Mutating a nanobody against a Bacteroidales DUF6985 domain-containing protein

Target sequence: MEDKVFGNLTFNHGWIKKEAISLWGKNYNLDIRTSSYPNQEPNEKQREAYKCFKSSISAIDEETQVKLAQFISDDPDSEISGSLEWVMNEFPEHVQPEEILFFQDGSYAIECCTDWNEDGISILINNKEVMIGYSDELLDRKI

Starting nanobody, numbered sequentially along the chain: QVQLQESGGGLVQPGGSLRLSCAASGTTFSLRYVGWYRQAPGKERELVASIALEDKTNYAESVEGRFTISRDNVKNTLYLQMNSLKPEDTAMYYCRDYVRKSWGQGTQVTVSS

In silico complex, binder last:
């Protein structure tokens, strides 16, 4: 389908496209996904969230970089240890974003895999508030 | 581009106090992860204090209890309150933005014994 905000989308467990996004000093080709039923277009909250993400990506990059480094640094089970500065510069070798999922309520999450935890990490963003956690814990209540 | 400008250095007697400031300017202000470093003549630059999100602070052992790092998000300014100054604190003090990997030009602190 052609969406007025997201552009060209295909359906596969929601509407999806690929998009090149720079985060944390690296370039990624991410899945952009909306949480939707097959006969339902992305809603206006999802469209607005995507526009805000695109216009705010520089600020989101900066805040998520520090928050993710702090989360990893505080986690005794992570394979990345050192000063906060070292963790901030090192974690992109161990954490790979794969998808940005836009929820019906207008919040969204950056879904990441890691090399130490099979559940992965979610970065949940709602009205510029950023929460970080392991995906099965953080997103269990988010549909 | 973020530009960092330190101020507040000077000459002070042992036991005295100074407050350093670092003003950040540019198209986007963000003091998310910032710190103070110092470099004495003939020595390498060393961390003095840093502050990250949720006011998580880190201090060098040599200054803990005497120095306090803080920031003002309204003024986009990083501070270092230096109390009980010693001759060993004499150095050029630098502000660092860890996210943008940028440095200020420095401000001199001289503690005369």
């Amino acid at each position: 389908m052609e969406d007025k905000v997201f552009g060209n989308l295909t359906f596969n467990h929601g509407w999806i496209k690929k998009e090149a996004i720079s985060l944390w000093g690296k370039n990624y080709n991410l899945d952009i996904r909306t949480s939707s039923y097959p006969n339902q277009e992305p809603n206006e909250k999802q469209r607005e969230a995507y526009k805000c993400f695109k216009s705010s990506i520089s600020a989101i990059d900066e805040e998520t970089q520090v928050k993710l480094a702090q989360f990893i640094s505080d986690d005794p089970d992570s394979e990345i240890s050192g000063s906060l500065e070292w963790v901030m510069n090192e974690f992109p070798e161990h954490v790979q974003p794969e998808e940005i999922l836009f929820f019906q309520d207008g919040s969204y999450a950056i879904e990441c895999c890691t090399d130490w935890n099979e559940d992965g990490i979610s970065i949940l963003i709602n009205n510029k508030e950023v929460m970080i956690g392991y995906s099965d814990e953080l997103l269990d209540r988010k549909i | 581009q973020v530009q960092l400008q330190e101020s507040g250095g000077g000459l002070v007697q042992p036991g005295g106090s100074l407050r350093l400031s670092c003003a950040a300017s540019g198209t986007t202000f963000s003091l998310r992860y910032v710190g103070w470093y110092r470099q004495a003549p003939g020595k390498e630059r060393e961390l003095v204090a840093s502050i990250a999100l949720e006011d998580k602070t880190n201090y060098a052992e040599s200054v803990e209890g005497r120095f306090t790092i803080s920031r003002d998000n309204v003024k986009n300014t990083l501070y270092l309150q230096m109390n009980s100054l010693k001759p060993e604190d004499t150095a050029m003090y630098y502000c660092r933005d860890y996210v943008r990997k940028s440095w200020g030009q420095g401000t001199q602190v001289t503690v005369s014994s």

All structures and binding effects here are predicted by computation, not measured.

Step 1. Binder Leu53, in the CDR2 loop, rests against target Val66 and Lys67, and its backbone hydrogen-bonds to Gln70. Binder Arg96, in CDR3, forms a salt bridge with target Glu85. With L53F and R96P, is binding tightened or loosened? Result: Loosened, by the look of the prediction, so both are dropped. No reliable bound pose emerges. The bulkier ring, the lost charge or proline's backbone constraint could each be responsible.

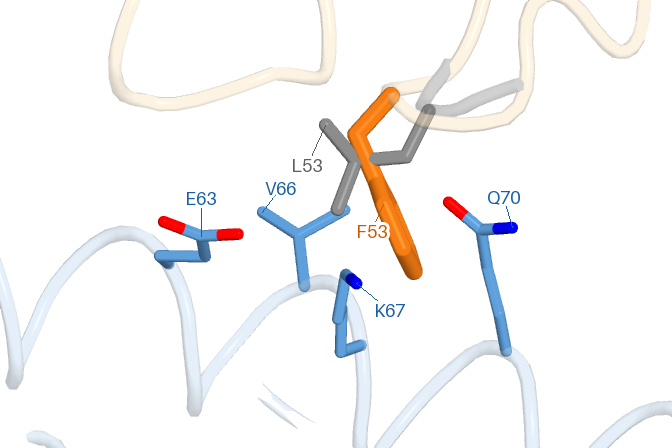
L53F overlaid on the earlier pose near target Val66, Lys67 and Gln70, with the old side chain gray, the new one orange and target residues blue. These views use one predicted model apiece and draw its polar contacts as dashes; some don't hold up in repeat predictions, and the text doesn't count them.

Step 2. Binder Ala52, in CDR2, only grazes target Gln70 and Leu84. If the A52V variant were made, would it lose grip? Result: Yes, its predicted grip loosens, and alanine stays. The variant cannot be placed with confidence, perhaps because there is little room for a branched side chain.

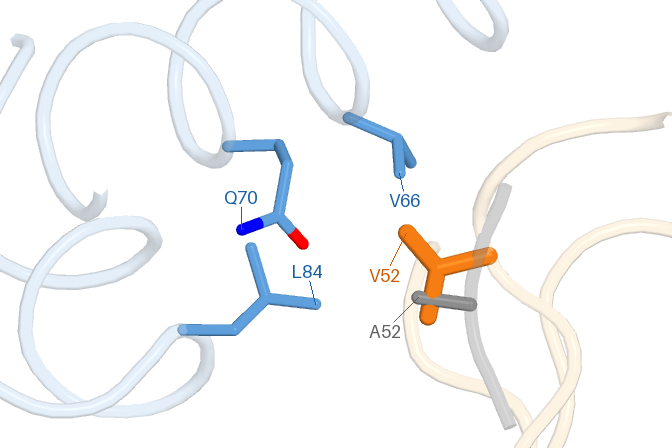
A52V beside target Val66, Gln70 and Leu84.

Step 3. Imagine changing the best design so far only by L53Y, replacing the leucine that lies on target Val66 and Lys67. How would affinity compare? Result: Predicted affinity is lower, so leucine remains. The binding pose is uncertain, but an aromatic ring may fit this helical surface less well than leucine does.

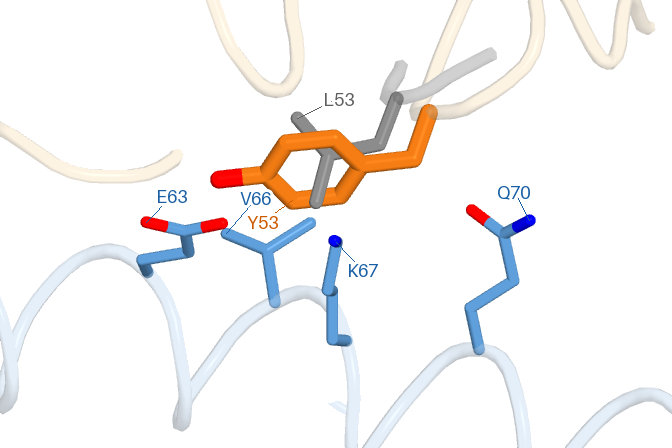
L53Y beside target Val66, Lys67 and Gln70.

Step 4. A52S adds a hydroxyl where the binder brushes target Gln70 and Leu84, while R96K shortens the partner of target Glu85. Is binding gained or reduced? Result: Reduced in the prediction, and neither is kept. There is no dependable pose to explain why, but preserving the positive charge is not enough for this pair.

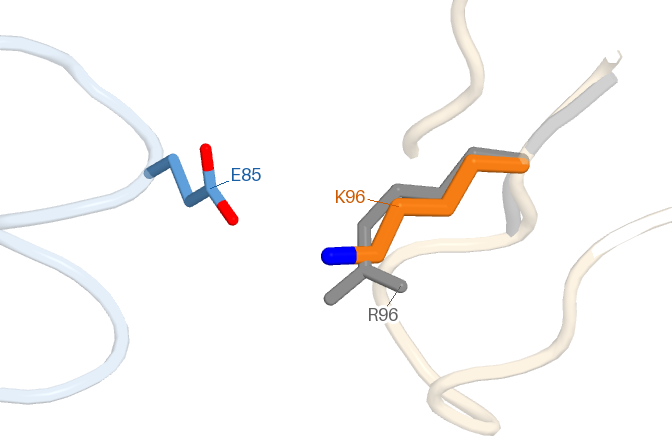
R96K overlaid on the earlier pose near target Glu85.

Step 5. L53Y replaces the leucine on target Val66 and Lys67, and V99W enlarges a CDR3 valine that sits against target Glu62. What do they do to the strength of the complex? Result: They are predicted to weaken it and are discarded. No clear pose appears. Since L53Y is unfavourable alone, tryptophan's own effect is unknown.

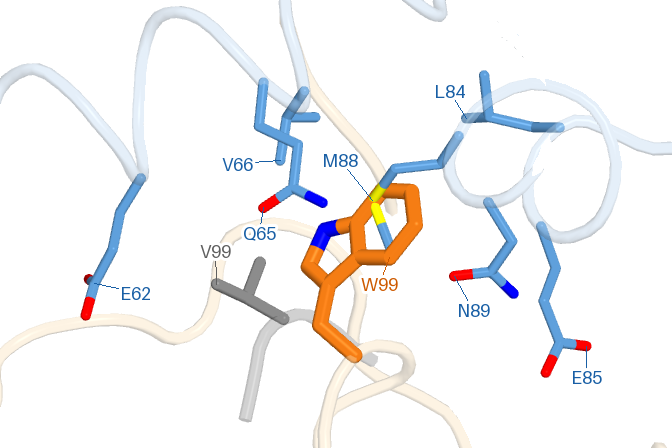
V99W overlaid on the earlier pose, with target residues including Glu62, Gln65 and Met88.

Step 6. A52T enlarges the alanine near target Gln70 and Leu84. K56E reverses the charge of a CDR2 lysine that pairs with target Asp74. How would you characterise the effect? Result: Unfavourable, as modelled binding suffers, and both are dropped. The contacts are unresolved. Glutamate may repel Asp74, and threonine may crowd its site, as suspected for valine.

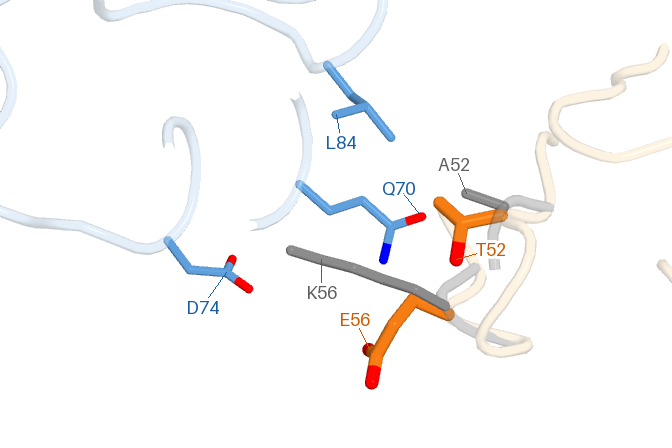
K56E and A52T overlaid on the earlier pose near target Gln70, Asp74 and Leu84.

Step 7. Binder Tyr33, in CDR1, nestles among target Val66, Leu84, Glu85 and Met88 and hydrogen-bonds to the Glu85 backbone. Binder Lys101, in CDR3, just reaches target Asn89. Do Y33I and K101L tighten or loosen binding? Result: They loosen it, going by the prediction, and neither is retained. The binder finds no convincing position. Losing tyrosine's ring and hydroxyl is a plausible cause, though K101L may contribute.

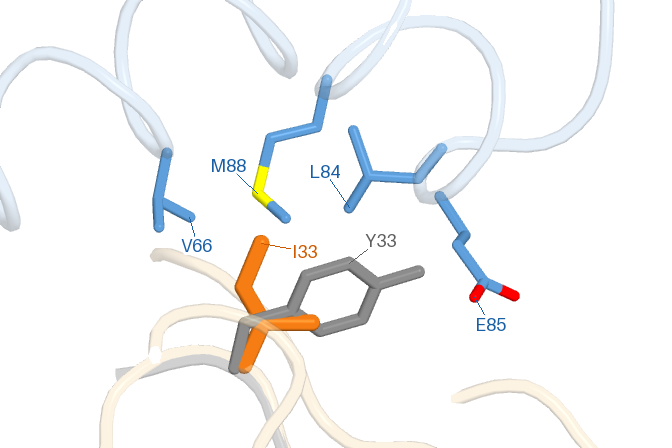
Y33I overlaid on the earlier pose near target Val66, Leu84, Glu85 and Met88.

Step 8. Y33H puts a smaller ring at that same largely hydrophobic patch, and Y98N removes a CDR3 ring lying against target Glu85. Would this variant lose grip? Result: Yes, its grip is expected to loosen, so both tyrosines stay. No trustworthy pose is found, but the smaller, more polar replacements probably cover less of the surface around Glu85.

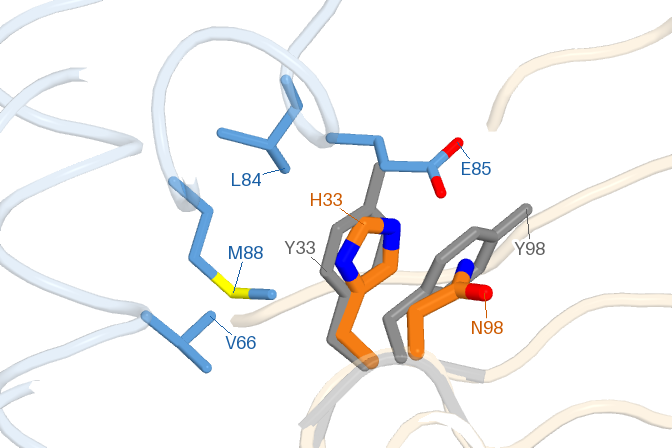
Y33H and Y98N overlaid on the earlier pose near target Val66, Leu84, Glu85 and Met88.

Step 9. Binder Arg100, in CDR3, makes a salt bridge with target Glu62. Imagine a version differing only by R100Y: how would its affinity compare? Result: Computed affinity is lower, and arginine stays. The pose becomes uncertain, likely because neutral tyrosine cannot replace the charge pairing.

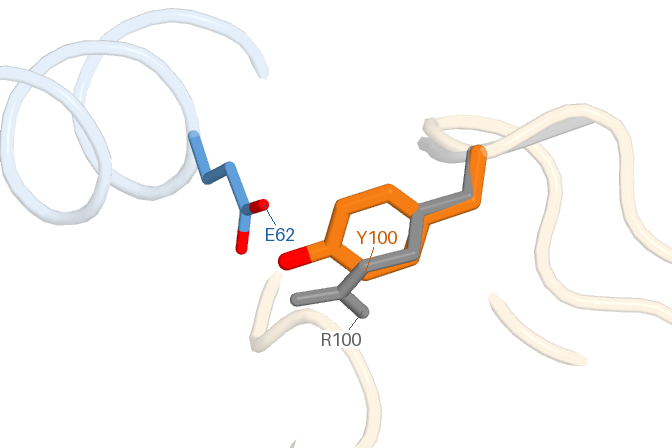
R100Y overlaid on the earlier pose near target Glu62.

Step 10. Binder Arg32, in CDR1, lies against target Glu62 and Glu63, forming a salt bridge with the former. Is binding gained or reduced with R32Q? Result: Neither; predicted binding is about the same, and the best design so far stands. Gln32 touches target Glu63 and Val66, and binder Phe29 gains contact with Glu62. That packing may offset the losses: the salt bridges from binder positions 32 and 96, and Leu53's backbone hydrogen bond to target Gln70.

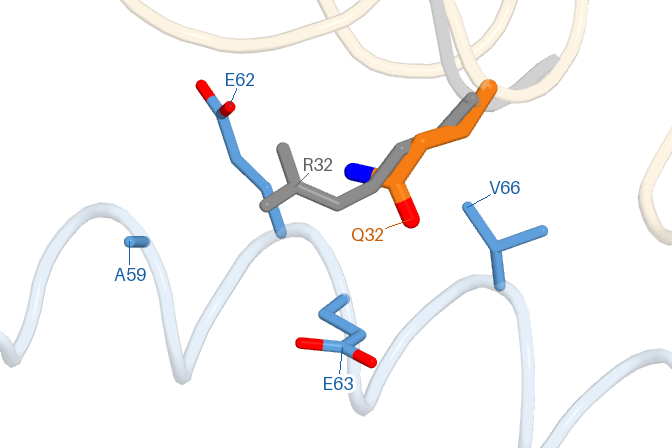
R32Q beside target Glu62, Glu63 and Val66.

Step 11. Y33K and L53R put positive charges in place of two binder residues that both lean on target Val66. What does this do to the strength of the complex? Result: It weakens the modelled complex, and both are discarded. No reliable pose remains. Despite the acidic target residues nearby, this patch probably prefers nonpolar partners.

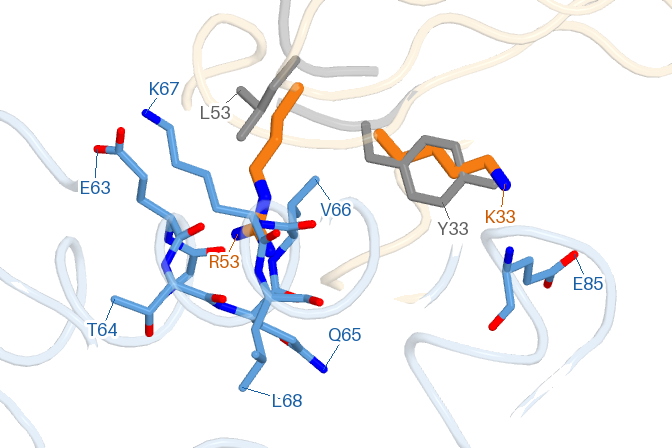
Y33K and L53R overlaid on the earlier pose near target Glu63, Val66, Lys67 and Glu85.

Step 12. R32Q removes a salt bridge to target Glu62, while Y33L replaces the tyrosine on target Val66, Leu84, Glu85 and Met88. How would you describe their effect? Result: Unfavourable for predicted binding, so neither is kept. The pose is unclear. Because R32Q alone is roughly neutral, Y33L is the likelier cause, suggesting that hydrophobicity alone cannot replace tyrosine.

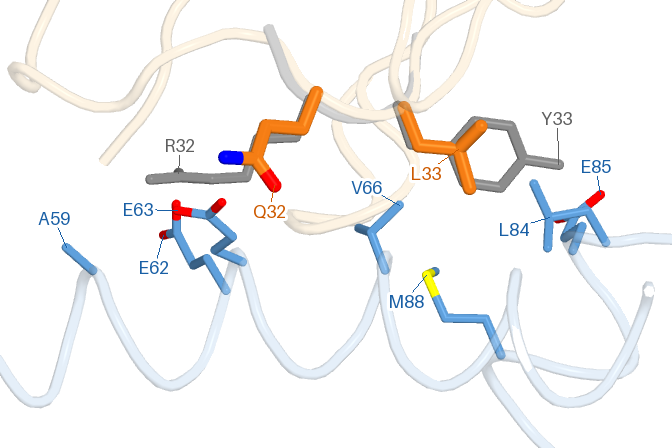
Y33L and R32Q overlaid on the earlier pose near target Glu62, Val66, Leu84 and Met88.

Step 13. Binder Lys56 and Arg100 pair with target Asp74 and Glu62, respectively. With K56N and R100W, is binding tightened or loosened? Result: Loosened, according to the prediction, and both are dropped. The variant has no well-defined placement. Losing the charges is a likely reason, consistent with steps 6 and 9.

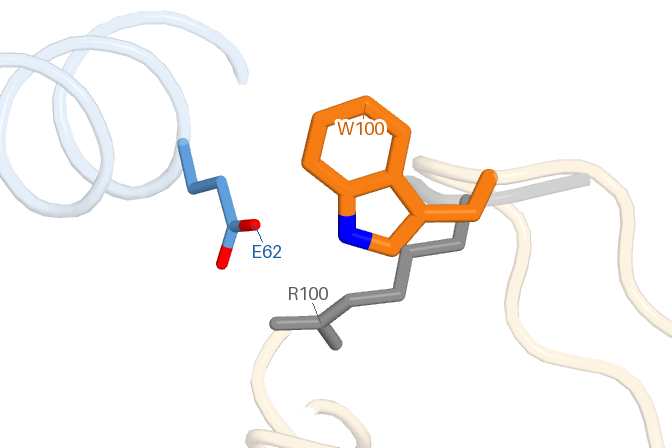
R100W overlaid on the earlier pose near target Glu62.

Step 14. R32S swaps the long arginine on target Glu62 and Glu63 for a small polar residue. Would this variant lose grip? Result: No, its predicted grip tightens, and it becomes the best design so far. Ser32 hydrogen-bonds to Glu62 through both backbone and side chain, and fits against it and target Val66. Binder Tyr37, in the framework, gains a hydrogen bond to target Glu85 as binder Arg96 loses its salt bridge there. Serine may let the loop settle against the helix in a way that the longer arginine and glutamine do not.

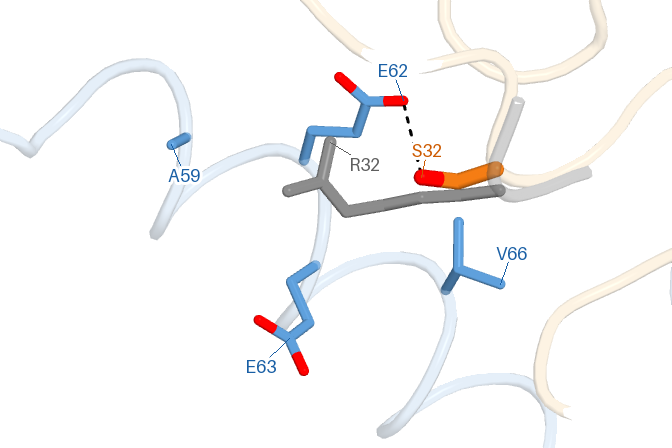
R32S beside target Glu62, Glu63 and Val66.

Step 15. In the Ser32 design, binder Lys56 pairs with target Asp74, while its CDR2 neighbour Asn58 has no consistent target contact. Imagine adding K56R and N58E: how would affinity compare? Result: Predicted affinity is higher, and both are kept. Arg56 retains the salt bridge, hydrogen-bonds to target Ser73 and lies against Gln70 and Leu84. Binder Leu53 also gains contact with target Glu63. Glu58 makes no lasting contact, so arginine's longer reach and broad charged tip seem the likelier explanation, though neither mutation is tested alone.

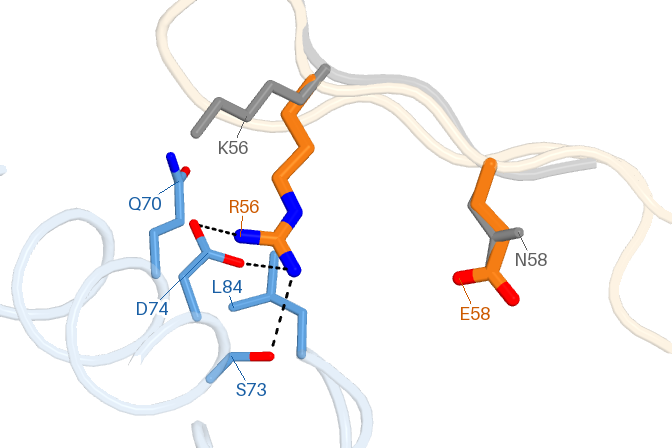
K56R and N58E with target Gln70, Ser73, Asp74 and Leu84.

The best design overall carries R32S, K56R and N58E. It is predicted to bind far better than the start, with moderate confidence in the modelled interface.

Final sequence: QVQLQESGGGLVQPGGSLRLSCAASGTTFSLSYVGWYRQAPGKERELVASIALEDRTEYAESVEGRFTISRDNVKNTLYLQMNSLKPEDTAMYYCRDYVRKSWGQGTQVTVSS

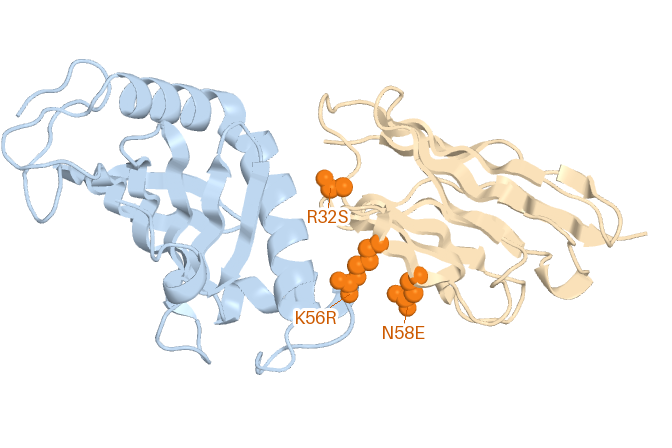
The final complex, with the target pale blue, the binder pale orange and the side chains changed by R32S, K56R and N58E as orange spheres.

What does this target want from a binder? The predictions favour Tyr33 and Leu53 over the helical patch around target Val66, with tyrosine supplying both a ring and a hydrogen bond. They favour positive charges on either side, with binder Arg56 facing target Asp74 and binder Arg100 facing target Glu62. At binder position 32, a small hydrogen-bonding serine does better than another salt bridge. Binder Phe29, Tyr37, Tyr98, Val99 and Lys101 add supporting contacts in the final model, while Arg96's salt bridge appears dispensable.

The clearest changes to avoid are valine at binder position 52 and tyrosine at 53 or 100, each unfavourable alone. Replacing Tyr33 or removing the positive charge at 56 also looks costly in the predictions, though that evidence comes only from paired mutations.